A glutamate on one helix of the target, an HTH arsR-type domain-containing protein, met three consecutive CDR-H3 residues of the starting antibody Fv. Every structure and outcome described here was computed, and none was measured.

Target: MNMVFKALSDPTRREILRLLRERDMTAGEIAARFNLAKPTLSGHFAVLREADLIQSDKLGTTITYRLNLSVLEEAMCLFLDHFGLALEPRPRKAKPKDAQS

Starting Fv: VH: EVKLVESGGGLGQPGGSLRLSCATSGFPFEFPSMNWARQPPGKALEWLGFIRSFLRGGTTEYSASVKGRFTISRDNSQGILYLQMNTLRAEDSATYYCARLLKLGGAYWGQGTSVTVSS VL: DVLMTQTPLSLPVSLGDQASISCRFSQSSLRSNGNNFLEWYLQKSGQSPKLLIYKVSNRASGVPDRFSGSGSGTDFTLKISRVEAEDLGVYYCFQNDPPPLTFGGGTKLEIK

A model of the two together, with the target as the first chain:
Amino acid sequence: MNMVFKALSDPTRREILRLLRERDMTAGEIAARFNLAKPTLSGHFAVLREADLIQSDKLGTTITYRLNLSVLEEAMCLFLDHFGLALEPRPRKAKPKDAQS
Amino acid sequence: EVKLVESGGGLGQPGGSLRLSCATSGFPFEFPSMNWARQPPGKALEWLGFIRSFLRGGTTEYSASVKGRFTISRDNSQGILYLQMNTLRAEDSATYYCARLLKLGGAYWGQGTSVTVSS
Amino acid sequence: DVLMTQTPLSLPVSLGDQASISCRFSQSSLRSNGNNFLEWYLQKSGQSPKLLIYKVSNRASGVPDRFSGSGSGTDFTLKISRVEAEDLGVYYCFQNDPPPLTFGGGTKLEIK
Repeated sequence: MNMVFKALSDPTRREILRLLRERDMTAGEIAARFNLAKPTLSGHFAVLREADLIQSDKLGTTITYRLNLSVLEEAMCLFLDHFGLALEPRPRKAKPKDAQS
Repeated sequence: EVKLVESGGGLGQPGGSLRLSCATSGFPFEFPSMNWARQPPGKALEWLGFIRSFLRGGTTEYSASVKGRFTISRDNSQGILYLQMNTLRAEDSATYYCARLLKLGGAYWGQGTSVTVSS
Repeated sequence: DVLMTQTPLSLPVSLGDQASISCRFSQSSLRSNGNNFLEWYLQKSGQSPKLLIYKVSNRASGVPDRFSGSGSGTDFTLKISRVEAEDLGVYYCFQNDPPPLTFGGGTKLEIK
């Protein structure tokens, strides 16, 4: 939990996560979105991986990153558990809008 | 406070069906994956399956032992997890648990509900 | 599917002894970034399982520091530095990612 919040404290890392929410991306594709030195960006990837917020898959020389959305969801659950807060989701209508049986 | 309470256990017939429920409270039910596990008397724990959050498509995964026979569903508006058990077998006799098994820790288990399948 | 072998099946001890329990996988579940969601549970007779260790080596809330987890790759260990009576019961290793999730066969920690 603490590592997740540390990772989220930086705006560059939050932007990397937002990009990965749209699709999986290579290190090169992510790097193309930032005006940062390569060691600085690699440092951000390391922090995100240590927090389990991203996974990497290596195929040959290519590293592809993927968002672990469940880690964000679990961090929220643990935060509310820690403070003893009950958070009830806002009710949605029971009937699906355009769905038919 | 996080609570999980299983119900719907009892006596089943081979080839029959039972539906188990897990009433939850004290956490935002729609966020985590939710799990079923079981334990036959005197035997090891066995994970049965989970259902992912809405944001992850609500997809399910199952152990090989129950795939095709058991179905997990969730009602996010009421905070209830379900296990539909079809084609019951004697080896399905066990205590059944619902659980929130976070990868980051903070696991919660219900007290379990007993299922007996007799020939 | 990943096969998980937990040893020993039974571990008789005297109070105050060190205990060591092993969990071995048939194949590595580690990703290239080193993520490993290996957990240890204690289940006492008539009770639901209680989480002791998550992500290999992190103690769950309220778990005494005499419990420690270690390991990497396919081999993982739970150690109890000084066994107390409240530590008796059945221990399980559990793989919490990727699916299908898997419990080990259990290790009964008991007084000899």

That glutamate was E74. Binder residues carry VH or VL, target residues have no prefix, and numbering is sequential along each chain. Each mutant was compared with the parent sequence, the best design up to then, and its edits were kept only where stated.

## Mutant 1

The edits were VH F31I, P32L, R56E and K103R. The first two old residues touched C77, and the other two S70. The calculation showed no clear preference. VH R103 formed a salt bridge with E74, while VH I31 lost the phenylalanine's packing on M76 and C77, so gains and losses may have cancelled.

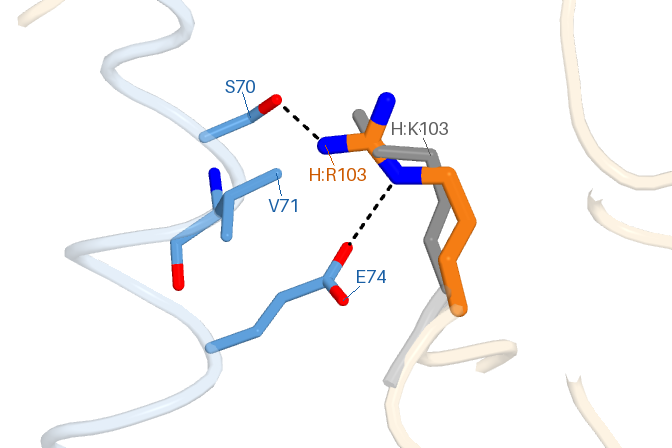
VH K103R, with the old side chain gray, the new one orange, and target S70, V71 and E74 blue. Dashes in these pictures mark polar contacts in a single prediction; some don't hold up in repeat predictions, and the text doesn't count them.

## Mutant 2

VH S33Y and G58E and VL S29P and D97G replaced residues with no lasting target contact. Together they were predicted to destabilize the complex. VH Y33 reached S70, and VH K103 lost its hydrogen bond there, perhaps through crowding.

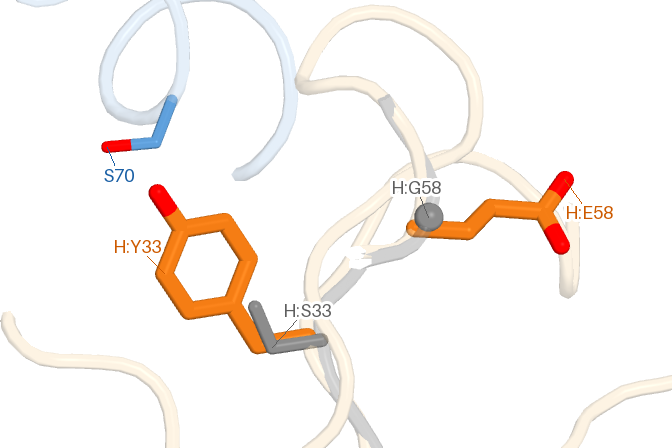
VH S33Y and G58E with target S70.

## Mutant 3

VH F31R, R56K and L102R came with VL N35I. The old residues touched M76 and C77, S70, E74 and L78, and D52, respectively. The calculation strongly disfavored this mutant and could not place it reliably. Charges may have been poor substitutes for two nonpolar contacts, even on an acidic helix.

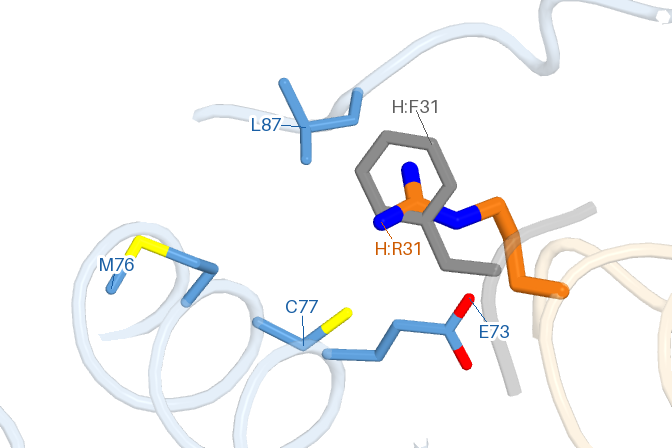
VH F31R with target E73, M76, C77 and L87.

## Mutant 4

VH P32I replaced a CDR-H1 proline resting on C77, and VH G58E a glycine without steady contact. The pair was predicted to stabilize the complex and entered the parent sequence. VH I32 spanned E74 and C77, although VH F31 lost its packing. Since VH E58 gained no contact, the isoleucine's broader reach seemed the likelier cause.

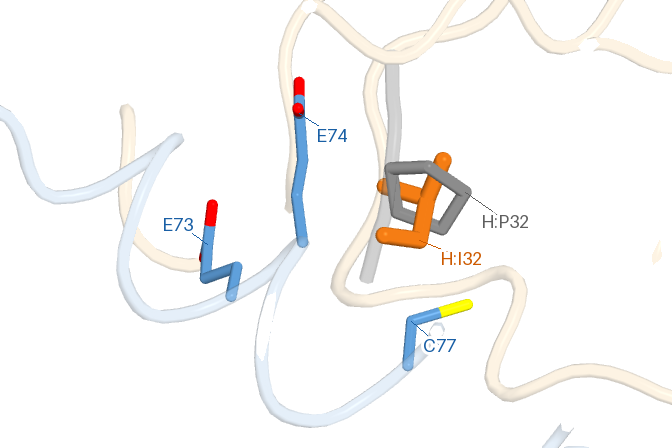
VH P32I with target E73, E74 and C77.

## Mutant 5

VH I32R, S53N and L55W were combined with VL N33A. The isoleucine had covered E74 and C77, the serine hydrogen-bonded to E73, the leucine grazed L69, and the asparagine touched R49. Strong destabilization was predicted. The binder shifted, VH R32 paired with D81, and VH R100 lost that salt bridge, suggesting competition between the arginines. VL A33 let go of R49.

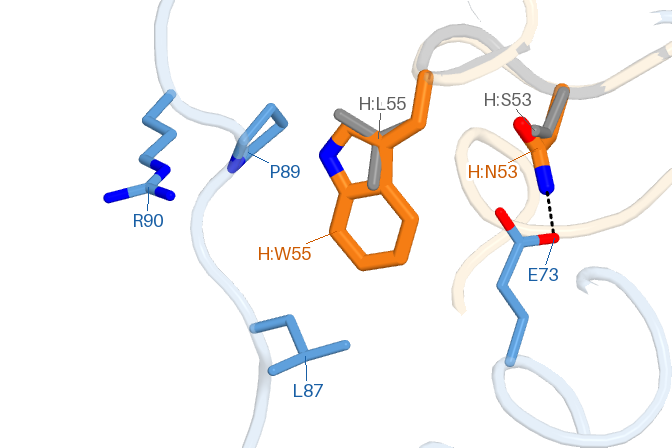
VH L55W and S53N with target E73, L87 and P89, the old binder laid onto the new pose.

## Mutant 6

VH F27M and G105Y altered marginal contacts, VH L104F a leucine against V71, E74, A75 and L78, and VL R31W a hydrogen-bond partner of Q55 and N68. The set was heavily disfavored by the calculation. No dependable pose emerged, leaving crowding by three new aromatic residues as only a guess.

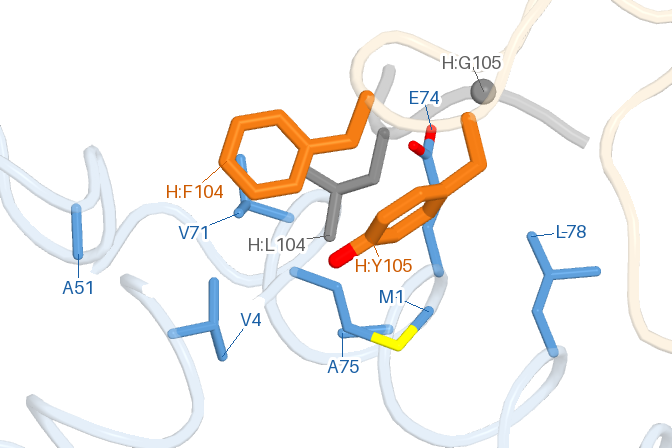
VH L104F and G105Y with target V71, E74, A75 and L78.

## Mutant 7

VH R56E and K103R returned alongside VL N33G and F37Y. The old residues touched L69 and S70, S70 and E74, R49, and D52, respectively. The calculation favored this mutant, which became the parent sequence. The hydroxyl of VL Y37 hydrogen-bonded to D52, VL R31 gained a salt bridge there, and VH R103 added packing on E74. Better engagement of both carboxylates probably outweighed packing lost by VH I32 and L104.

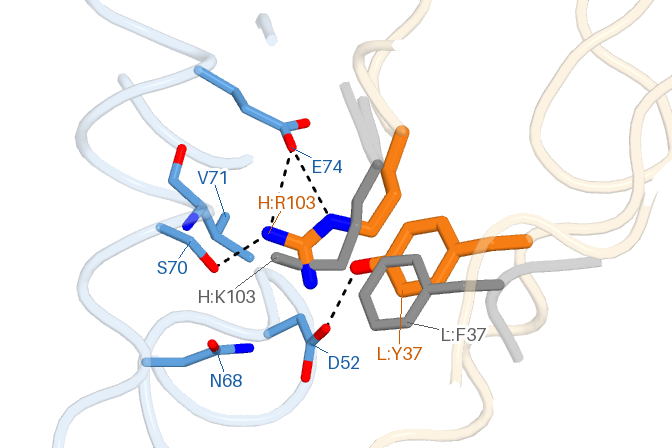
VH K103R and VL F37Y with target D52, S70 and E74.

## Mutant 8

VH S53K, R100K and L102S changed a hydrogen bond to E73, a salt bridge with D81, and packing on E74 and L78. VL S32T changed a residue skimming R49 and S56. These edits were predicted to destabilize the complex greatly, and the pose was uncertain. Disturbing three helix contacts at once may have been too much.

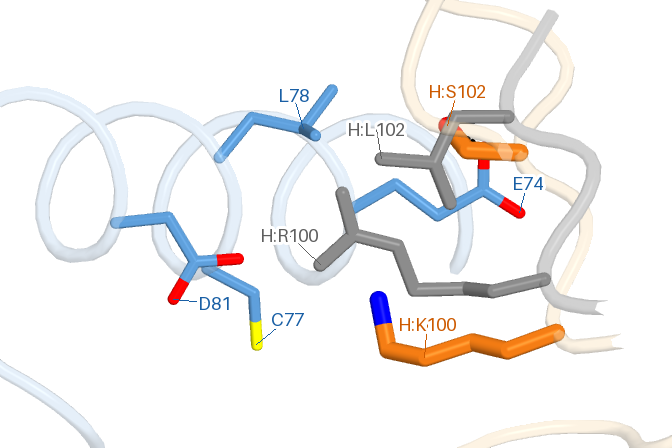
VH L102S and R100K with target E74, C77, L78 and D81.

## Mutant 9

VH P28T replaced a proline on C77, L80 and L87, and VH L55Y a leucine on L69. VH F31I and VL S32N replaced residues making only glancing contact. Stabilization was predicted, and all four edits were kept. VH T28 hydrogen-bonded to the L87 backbone, VH I31 reached C77, and VL N32 lay against R49 while bonding to S56. VH E30 also met P89. These additions at both ends of the site plausibly helped, whereas VH Y55 hardly touched the target.

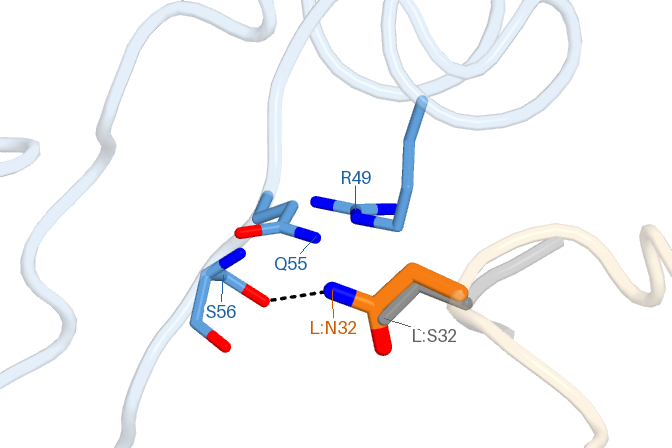
VL S32N with target R49, Q55 and S56.

## Mutant 10

VH T28I and I32W changed the CDR-H1 residues on L87 and on E74 and C77. The calculation sharply disfavored the pair and found no convincing pose. Isoleucine lacks threonine's hydroxyl, and tryptophan may have been too large beside the helix, but neither effect was isolated.

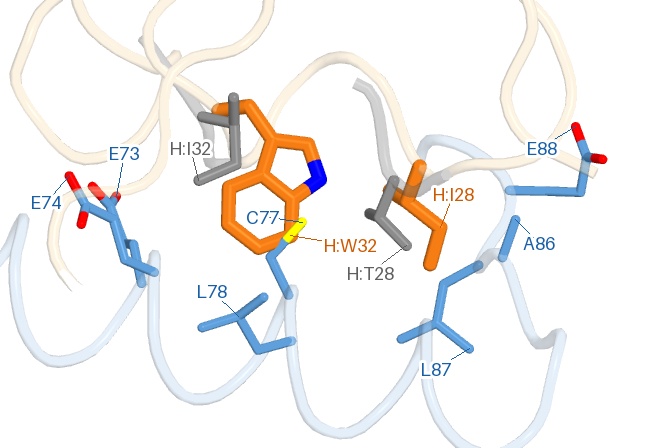
VH I32W and T28I with target E74, C77 and L87, the mutant laid onto the earlier design's pose.

## Mutant 11

VH T28P, Y55L and R103K and VL G33N restored starting residues. The threonine had bonded to L87 and the arginine to S70 and E74, while the others were peripheral. A large destabilization was predicted. VL N33 gained hydrogen bonds, but the L87 bond vanished and VH I31 and R100 left C77. Those VH losses probably mattered more.

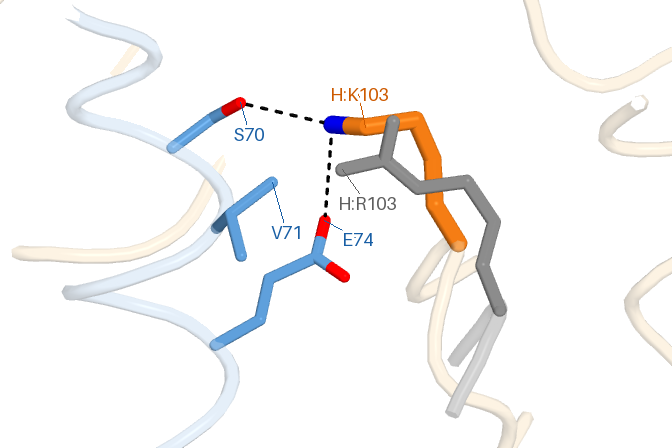
VH R103K with target S70, V71 and E74.

## Mutant 12

VH I31F and E56R and VL N32S and Y37F were also reversions, at positions touching C77, L69 and S70, R49 and S56, and D52. This mutant was disfavored by the calculation. The edited VL residues no longer hydrogen-bonded to S56 and D52, and VH F31 traded C77 for M76 and L87. Removing a negative charge near E73 apparently did not compensate.

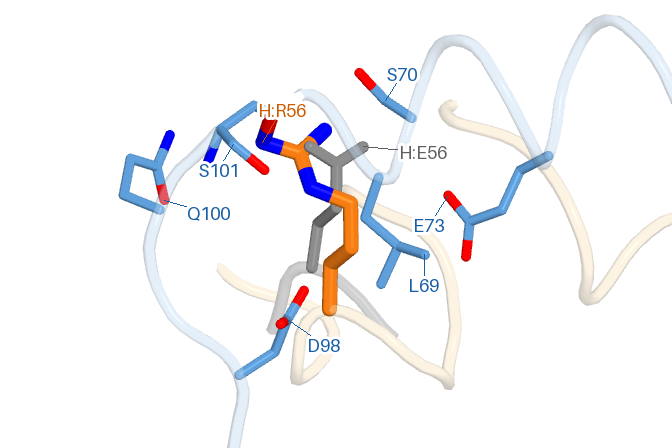
VH E56R with target L69, S70, E73 and S101.

## Mutant 13

VH E56Q neutralized the glutamate near E73, and VH L102I reshaped a leucine on E74, C77 and L78. VH G105A and Y108D replaced residues brushing L78 and D81. The complex was predicted to be much less stable. VH Q56 hydrogen-bonded to E73, but the binder moved, VH I102 missed C77, and VH T28 left L87 for D81. Altered CDR-H3 shape or a new acid near D81 could have driven the shift.

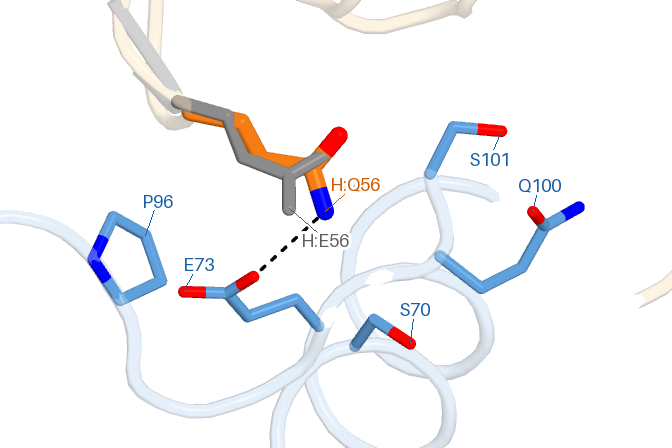
VH E56Q with target S70, E73 and S101, the old binder laid onto the new pose.

## Mutant 14

VH E30V, F54E and E56Q changed residues on P89, on K95 and P96, and on L69 and S70, while VL L30V changed one without steady contact. Predicted stability stayed about level. VH E54 formed a salt bridge with R92 and VH Q56 bonded to E73, perhaps offsetting packing lost along the target's tail. VH E56Q alone thus seemed unlikely to explain the previous result.

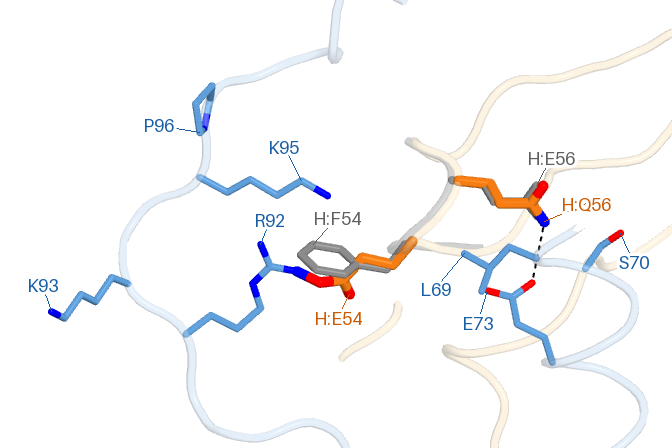
VH E56Q and F54E with target E73, R92, K95 and P96.

## Mutant 15

VH L104F replaced the leucine on E74 and A75, and VL S29L a serine with no lasting contact. The calculation neither favored nor disfavored them. VH F104 lay against V71 and E74 but lost the backbone hydrogen bond. Phenylalanine seemed tolerable here, which cast suspicion on its companions in mutant 6.

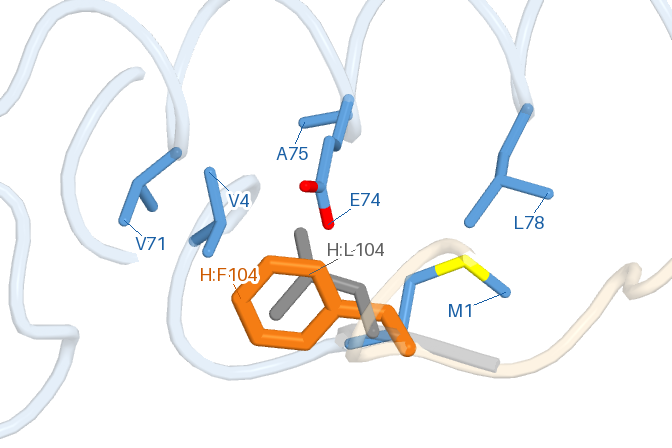
VH L104F with target V71, E74, A75 and L78.

## The resulting design

Mutant 9 was the best overall, strongly favored over the start and modelled with a confident interface. It carried VH P28T, F31I, P32I, L55Y, R56E, G58E and K103R, with VL S32N, N33G and F37Y.

Final Fv: VH: EVKLVESGGGLGQPGGSLRLSCATSGFTFEIISMNWARQPPGKALEWLGFIRSFYEGETTEYSASVKGRFTISRDNSQGILYLQMNTLRAEDSATYYCARLLRLGGAYWGQGTSVTVSS VL: DVLMTQTPLSLPVSLGDQASISCRFSQSSLRNGGNNYLEWYLQKSGQSPKLLIYKVSNRASGVPDRFSGSGSGTDFTLKISRVEAEDLGVYYCFQNDPPPLTFGGGTKLEIK

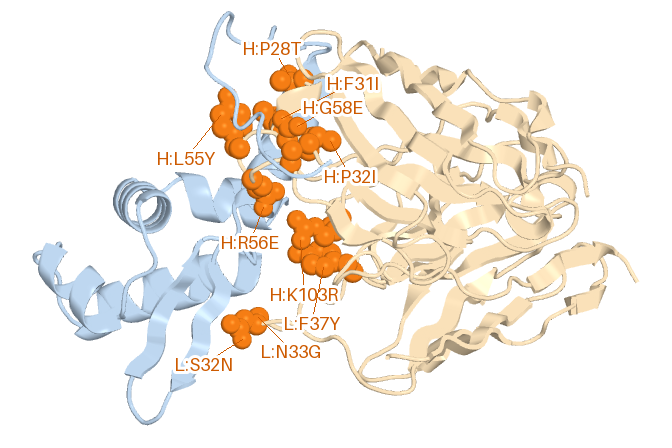
The final complex, with the target pale blue, the binder pale orange, and side chains that differ from the start as orange spheres.

The predictions favored aliphatic packing along the target helix, supplied by VH I31, I32 and L102 around C77. They paired its acids with polar partners: VH S53 for E73, VH R103 and the CDR-H3 backbone for E74, and VH R100 for D81. At D52 they favored VL R31 and Y37, and at the edges small hydrogen-bonding residues, VH T28 for L87 and VL N32 for S56. VH positions 56 and 104 appeared more permissive.

Because edits always came in groups, the warnings are tentative. The predictions disfavored combinations that put arginine or tryptophan at VH 32, replaced VH L102, enlarged VH G105, or gave up the hydrogen bond from VH T28 to L87.